# Fitting an antibody to a cupin surface

How does a protein grip a surface that water already solvates well? This site, on a cupin domain-containing protein from Hyphomicrobiales, mixes acidic, basic and small nonpolar side chains across strands and loops. A binder has to cover it while giving buried polar groups new partners.

The target sequence, possibly one domain of the protein: MPRRDAGRSIALEEIKWRTWNDRIRGSVPGVSWGSLFTVEEAPGMGLVEIAPGCELPKHHHTPSEVYCVLRGTGTVRIYNKAHDLAPGTTVYIPSNSTHVTINTGDTPLLILYTFPHAAFAEVDYVIDA

The starting binder, an antibody Fv: VH: EVKLEESGGGLVQPGGSMKLSCAASGFKYKPYWYDWVRQSPEKGLEWVAEIIDPSESNAIHYAESVKGRFTVSRDDSKSSVYLQMNSLRAEDTGIYYCSGVTFHYWGQGTLVTVSA VL: QVVLTQSPGIMSASPGEKVTITCSASSSVDKLYWFQQKPGTSPKLWIYSTFLNKSGVPARFRGSGSGTSYSLTISRMEAEDAATYYCQQRDSGQWTFGGGTKLEIK

The two are predicted to dock like this:
């Protein structure tokens, strides 16, 4: 008999943090991330934390993305437009748009990122030089 | 610690040329975009030019007052940005600042004086 | 091209006094930014996204406004607040500053 899915919850303290790595730089200083939900379960969802003065390097991917800023401040440039980041800010990142996210503040920048449910399984982060 | 340092300012005659440099240090990565901003007593702060990653469309923008006379460039191997200023005029006199990451970081400025 | 007009151009305030500096835009802007500059130093980003204090900016500073009308308010003037304040709007390919407001301590 199929078992009913009652869902699950994840607290910030439960996050399995990983360092961000890319093919150009290897381990990227001051950038950590952790998955919350996969596209098989829900819309793809995770957290990224960027230390002061550090960046999530420029990249793009086919699925669109939404950022929601939970803590800290910074900026994300999507093509030719910079967007300010502060707690409660949400940002729409269109499909295949190059973007770079920088912590211009003095405290950690914590961002919830999301991807569409079906498309998350194909998120290939293309690292830009 | 992030640092931007301008150099190359000085005295120049009207119609002359000058090249400013901005050296970036303390960034964990190359900064992706820079702006030049100048300041004079008469006009206050005035945006001059922006350069972003050369691989992007519309990577370079100029204020109308400097179009055709000024050229911004970058050399990422030296973590540097340059402002080539030609056909200089008295109204170009001012302190020139290098700014990074959409005005979040500023250098100390370099003085350019255009005078006979 | 958006023109930003600051008022007043210069003012003095006594310690403890409420200070209001205005910035008017020639057409509607989305967000406004404020910079502080003291003599002999570079400008510093002070207020971003109209309302938000940059890290280290005292809580007595408050940005407000929308559309074409914006203000920077200091609830109680302190001597260290004496500086020139510039408003700025950011647009892709077009960045403009206001003419500045010089704030002096009495």
């Amino acid at each position: 008999m199929p078992r009913r899915d009652a869902g699950r919850s994840i607290a910030l303290e439960e996050i399995k943090w990983r360092t961000w790595n890319d093919r150009i730089r290897g381990s990227v200083p001051g950038v950590s991330w952790g998955s919350l939900f996969t596209v098989e379960e829900a819309p793809g969802m995770g957290l990224v934390e960027i230390a002061p003065g550090c960046e999530l390097p420029k990249h793009h991917h086919t699925p669109s993305e939404v950022y929601c800023v939970l803590r800290g401040t910074g900026t994300v440039r999507i093509y030719n437009k910079a967007h300010d980041l502060a707690p409660g800010t949400t940002v729409y990142i269109p499909s295949n748009s190059t973007h770079v996210t920088i912590n211009t503040g003095d405290t950690p920048l914590l961002i919830l990122y999301t991807f569409p449910h079906a498309a998350f399984a194909e998120v290939d982060y293309v690292i830009d030089a | 610690e992030v640092k931007l340092e301008e150099s190359g300012g000085g005295l120049v005659q009207p119609g002359g040329s000058m090249k400013l440099s901005c050296a970036a240090s303390g960034f964990k990565y190359k900064p992706y975009w820079y702006d030049w901003v100048r300041q004079s007593p008469e006009k206050g702060l005035e945006w001059v030019a922006e350069i972003i990653d050369p691989s992007e469309s519309n990577a370079i923008h100029y204020a109308e007052s400097v179009k055709g006379r000024f050229t911004v460039s970058r050399d990422d191997s030296k973590s540097s940005v340059y402002l080539q200023m030609n056909s200089l005029r008295a109204e170009d006199t001012g302190i020139y600042y290098c700014s990074g990451v959409t005005f979040h970081y500023w250098g100390q400025g370099t003085l350019v004086t255009v005078s006979a | 091209q958006v023109v930003l007009t600051q008022s007043p151009g210069i003012m003095s305030a006594s310690p403890g006094e409420k200070v209001t500096i205005t910035c008017s835009a020639s057409s509607s802007v989305d967000k406004l930014y404020w910079f502080q500059q003291k003599p002999g130093t570079s400008p510093k980003l002070w207020i971003y996204s109209t309302f938000l204090n940059k890290s280290g900016v005292p809580a007595r500073f408050r940005g407000s406004g929308s559309g074409t009308s914006y203000s920077l308010t200091i609830s109680r003037m302190e001597a260290e607040d004496a500086a020139t304040y510039y408003c700025q709007q950011r647009d892709s390919g077009q960045w403009t500053f206001g003419g500045g407001t010089k704030l002096e301590i009495k």

All structures and binding outcomes here are computed, and none has been tested experimentally. The prefixes H: and L: mark the binder's heavy and light chains, and unprefixed residues belong to the target. Numbering is sequential along each chain and follows no antibody scheme. Each design edits the best one so far, called the parent sequence, and is compared with it.

## The heavy-chain loops CDR-H1 and CDR-H2

The predicted binding call for H:E56G, in CDR-H2, is a loss. Glycine removes a negative charge and frees the backbone, but neither this design nor the starting binder can be placed reliably on the target, so contacts cannot explain the result.

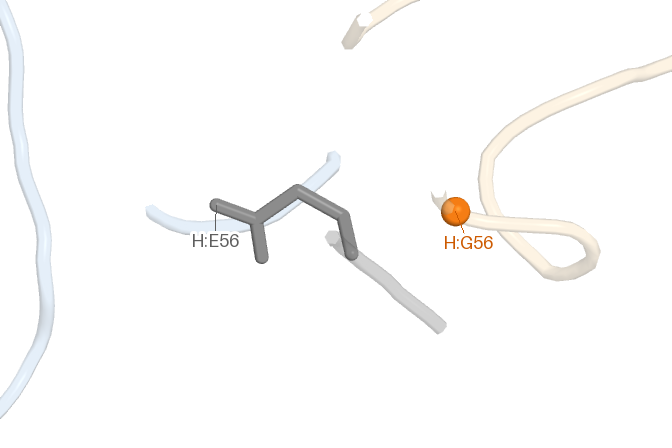
H:E56G, with the old binder laid onto the new pose and no target residue near enough to draw; close-ups show old side chains in gray, new ones in orange and target residues in blue. Dashes in these pictures mark polar contacts in a single prediction; only those that persist from model to model count as bonds in the text.

Against the parent sequence, H:K28N is predicted to bind better, and it is carried forward. The binder now takes a defined position, with H:Asn28 of CDR-H1 grazing Pro29, Gly53, Cys54 and Glu55. Such faint contact suggests that removing the long, charged lysine may matter as much as adding asparagine.

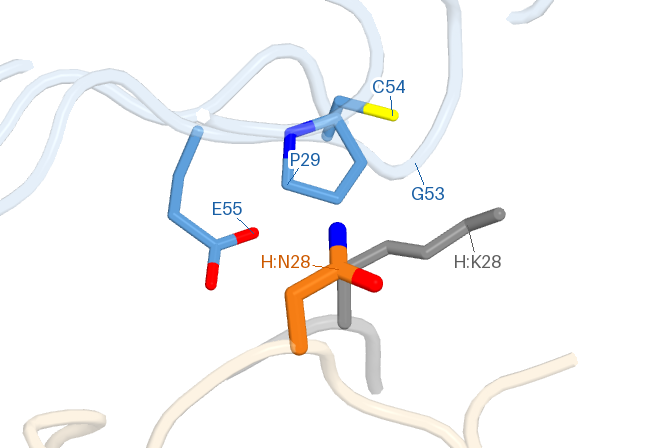
H:K28N beside target Pro29, Gly53, Cys54 and Glu55.

The computed effect of H:N28Y/H:W33Q is strongly unfavorable. In the parent sequence, H:Asn28 makes only light contact, while H:Trp33 lies against Thr75, Arg77, Val100 and Ile102. After the edits, the binder's placement becomes uncertain. Glutamine cannot cover strands as a broad indole does, which is a plausible cause, although this design cannot separate the two edits.

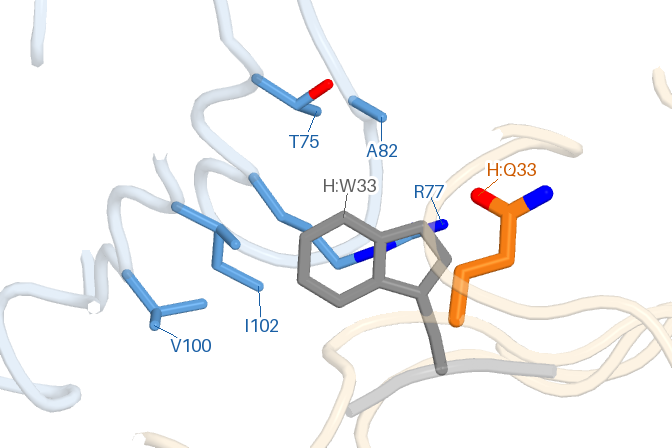
H:W33Q, with the variant laid onto the earlier pose, among target Thr75, Arg77, Ala82, Val100 and Ile102.

With H:S57G in place, the binder is expected to bind worse. H:Ser57 only brushes Asn80, yet the glycine design has no dependable pose. So small a contact explains little; glycine may make CDR-H2 too flexible.

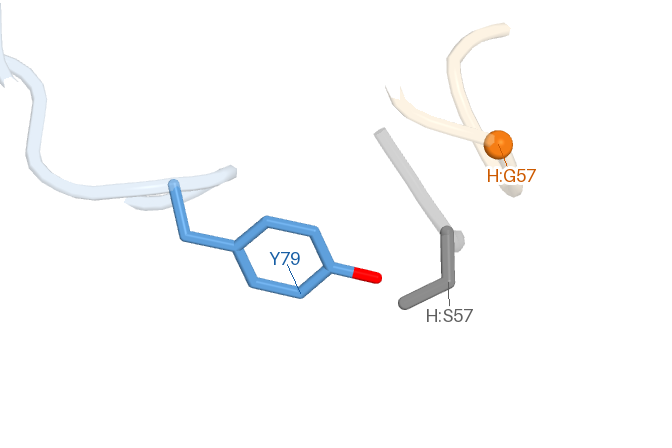
H:S57G near target Tyr79.

For H:Y32M, the prediction is a loss. H:Tyr32 hydrogen-bonds to Glu55 and rests against both Glu55 and Ile102, whereas methionine leaves the complex poorly defined. A flexible thioether offers neither a rigid ring nor a hydroxyl, and either could matter at this partly polar spot.

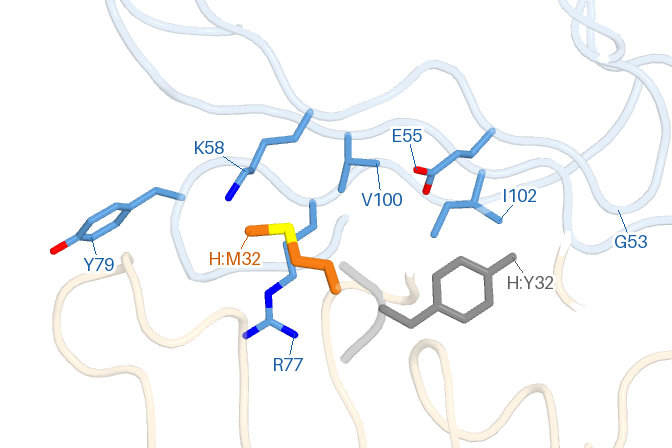
H:Y32M among target residues including Glu55, Arg77, Val100 and Ile102.

Compared with the parent sequence, H:P31D is modelled as better and is kept. H:Pro31 only skims Val100. H:Asp31 sits against Val100 and Lys58, hydrogen-bonds to the Lys58 backbone, and bonds through its own backbone to Arg77. Replacing proline supplies a polar side chain and relaxes a backbone constraint, and the resulting contacts apparently outweigh the nearby negative charge of Glu55.

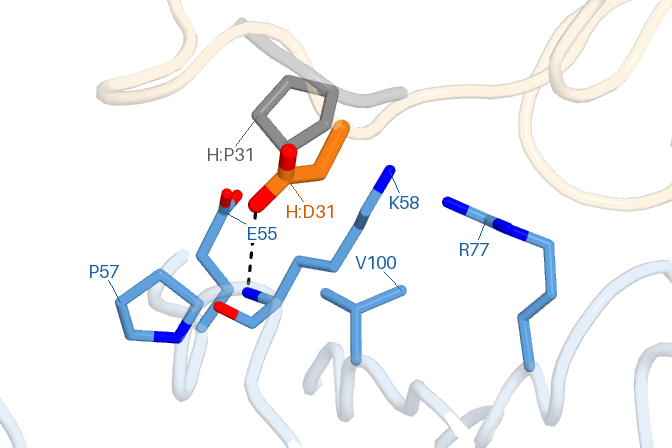
H:P31D with target Glu55, Pro57, Lys58, Arg77 and Val100.

## CDR-L3 and the heavy-chain face opposite Arg77

The computed effect of L:G93K is about neutral, so the parent sequence stands. Neither glycine nor lysine makes lasting contact from this CDR-L3 position. Elsewhere, H:Trp33 gains contact with Val100 and L:Ser49 with Asp84, while backbone hydrogen bonds to Arg77 and Asn80 disappear. These shifts may roughly cancel.

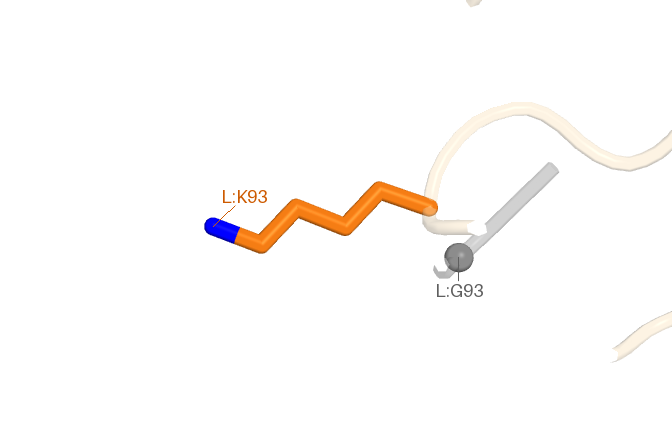
L:G93K, with no target residue near enough to draw.

With H:I52D, weaker binding is expected. H:Ile52 lies against Arg77 and Asn80; aspartate forms a salt bridge with Arg77 but gives up Asn80. Other salt bridges appear too, while H:Tyr29 loses Arg25, Glu55 and Pro57. Charged groups must shed water to pair, and here the new pairs probably fail to repay that cost and the lost packing.

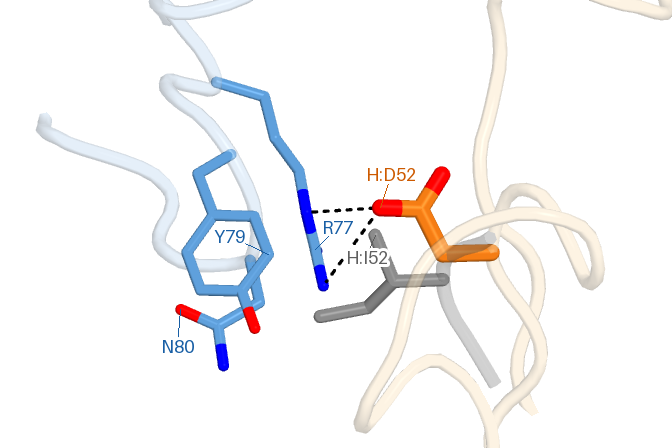
H:I52D beside target Arg77, Tyr79 and Asn80.

## CDR-H1 and the target loop around Pro29

The predicted call for H:N28Y alone is a gain, and it joins the parent sequence. Where asparagine just reaches Pro29, tyrosine rests against it, and H:Asp31 gains contact with Glu55. Aromatic faces associate well with proline rings, a likely reason for the gain. This also points to H:W33Q as the damaging half of the earlier pair, although the parent sequence has changed since then.

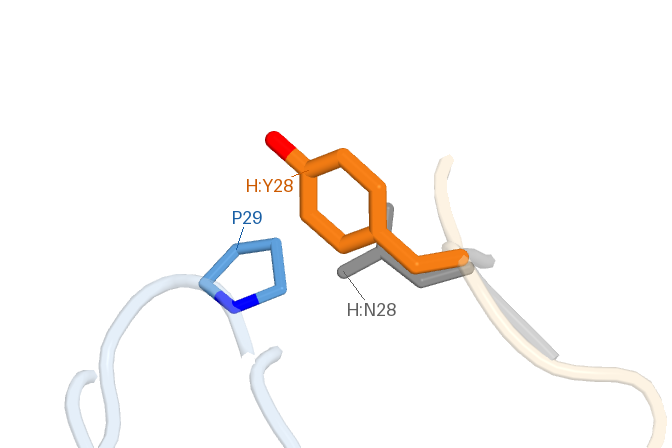
H:N28Y beside target Pro29.

Relative to the parent sequence, H:Y29F/H:I52V is predicted to be worse. H:Tyr29 contacts Arg25, Val28, Glu55 and Pro57, but phenylalanine holds none of them steadily. H:Val52 keeps Arg77 and loses Asn80, while H:Ser57 loses its backbone bond to Asn80 and H:Tyr28 leaves Pro29. The missing hydroxyl, the shorter aliphatic side chain or both could be responsible.

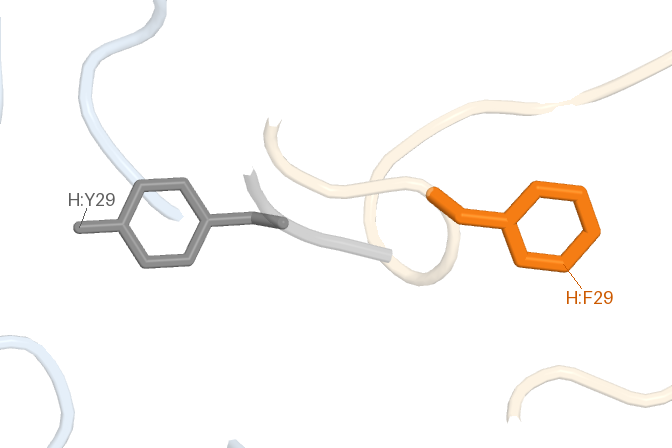
H:Y29F, with the old binder laid onto the new pose and no target residue near enough to draw.

H:Y29R has a strongly unfavorable modelled effect. Arginine makes no persistent contact where tyrosine spans Arg25, Val28, Glu55 and Pro57. H:Tyr28 picks up Val28 and Glu55, evidently without making up the difference. Arginine could in principle pair with Glu55, but Arg25 is also nearby, and this mixed patch seems to prefer a neutral ring with a polar tip.

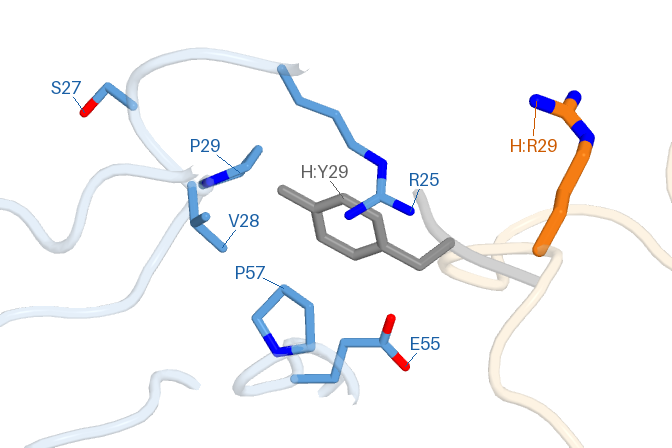
H:Y29R among target Arg25, Ser27, Val28, Pro29, Glu55 and Pro57.

## CDR-H2 and the light-chain framework

With H:N58D/L:Y48F in place, the binder is expected to bind better, and both edits are carried forward. H:Asp58 grazes Asn80 just as asparagine does. L:Phe48 keeps the ring's contacts with Thr73 and Asp84 but lacks the hydroxyl that bonds to the Leu85 backbone, and L:Ser49 loses its hydrogen bond to Asp84. These contacts do not explain the gain, and neither edit can be credited alone.

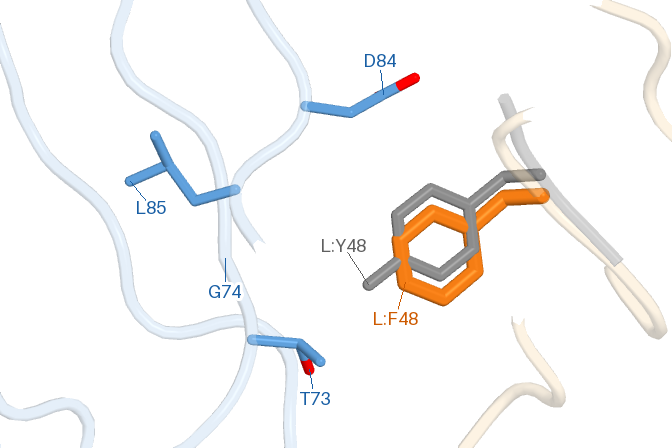
L:Y48F with target Thr73, Gly74, Asp84 and Leu85.

For H:I52D/H:E56D, the prediction is a large loss. H:Asp52 again trades contact with Asn80 for a salt bridge to Arg77, while H:Asp56 stays against Tyr79 as glutamate does. CDR-H1 rearranges its contacts, with H:Tyr29 losing Arg25 and Val28. Both designs containing H:Asp52 thus disturb H:Tyr29, suggesting that the two loops are coupled. The share due to H:E56D is unresolved.

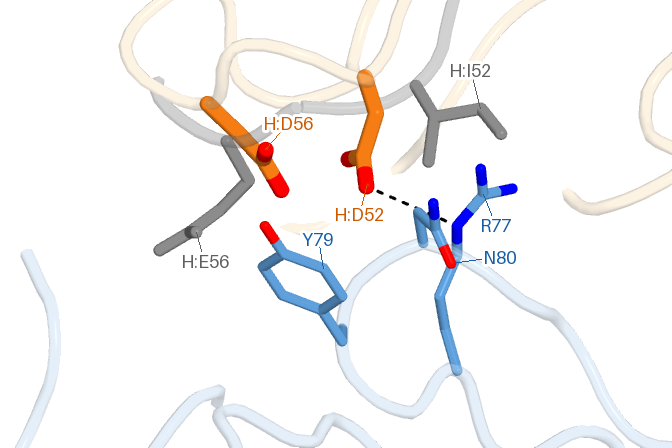
H:I52D/H:E56D beside target Arg77, Tyr79 and Asn80.

## The heavy-chain loops around Val100, Ile102 and Thr104

Against the parent sequence, H:V101L is computed to be worse. Both valine and leucine touch Ile102 and Thr104 from CDR-H3, but with leucine H:Tyr105 loses Thr104, even as H:Glu56 gains a hydrogen bond to Thr98. The longer side chain may crowd a space that valine already fills.

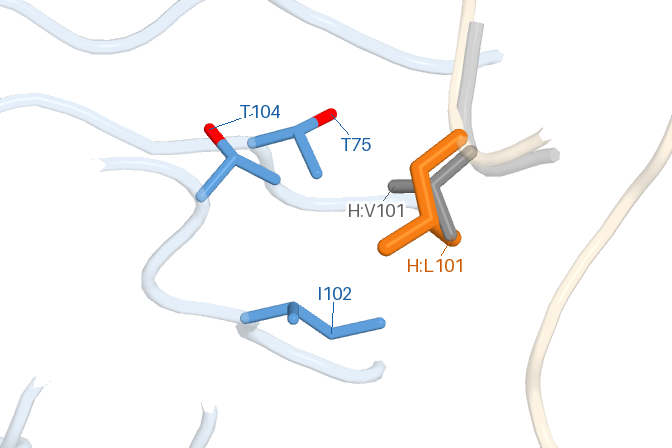
H:V101L with target Thr75, Ile102 and Thr104.

The predicted effect of H:D31I/H:S57G is strongly unfavorable. H:Ile31 retains none of aspartate's contacts, including the hydrogen bonds to Lys58 and Arg77. H:Gly57 only brushes Asn80, and the backbone bonds to it from H:Ser57 and H:Asp53 are gone. H:Tyr32 shifts from Ile102 toward Glu55 and Val100. Both loops appear to lose polar anchors, and since H:S57G alone is already a predicted loss, H:D31I cannot be assigned all the blame.

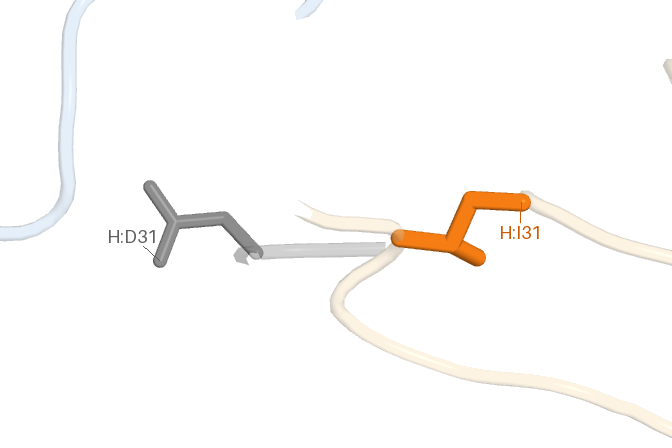
H:D31I, with the old binder laid onto the new pose and no target residue near enough to draw.

## The whole interface

The best design carries H:K28Y/H:P31D/H:N58D/L:Y48F relative to the start. It is predicted to bind far better than the starting binder, with moderate confidence in the modelled interface.

Its sequence: VH: EVKLEESGGGLVQPGGSMKLSCAASGFYYKDYWYDWVRQSPEKGLEWVAEIIDPSESDAIHYAESVKGRFTVSRDDSKSSVYLQMNSLRAEDTGIYYCSGVTFHYWGQGTLVTVSA VL: QVVLTQSPGIMSASPGEKVTITCSASSSVDKLYWFQQKPGTSPKLWIFSTFLNKSGVPARFRGSGSGTSYSLTISRMEAEDAATYYCQQRDSGQWTFGGGTKLEIK

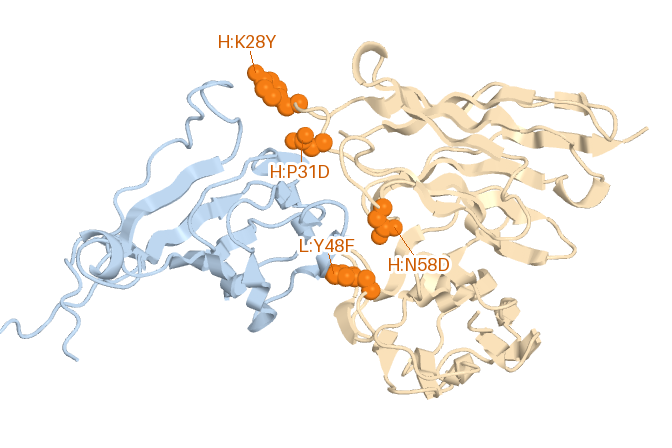
The final complex, with the target in pale blue, the binder in pale orange and side chains that differ from the start as orange spheres.

The predictions favor an aromatic CDR-H1: H:Tyr28 on Pro29, H:Tyr29 across Arg25, Val28, Glu55 and Pro57, H:Tyr32 on Ile102, and H:Trp33 over Thr75, Arg77, Ala82 and Ile102. Among these rings they favor a short hydrogen-bond acceptor, H:Asp31, reaching the Lys58 backbone.

In CDR-H2, they favor nonpolar H:Ile52 against Arg77 and Asn80, with H:Asp53 and H:Ser57 holding Asn80 through their backbones and H:Asp53 also pairing with Lys58. Compact H:Val101 suits Ile102 and Thr104. The light chain covers Thr73, Asp84, Ala86 and Asp106, although L:Phe48 is supported only in combination with H:Asp58.

The predictions argue against glycine in place of H:Glu56 or H:Ser57, flexible replacements for the CDR-H1 rings, and leucine in place of H:Val101. They also disfavor aspartate in place of H:Ile52 and arginine in place of H:Tyr29. On this surface, a nearby opposite charge appears to be too little reason to give up a side chain that already fits.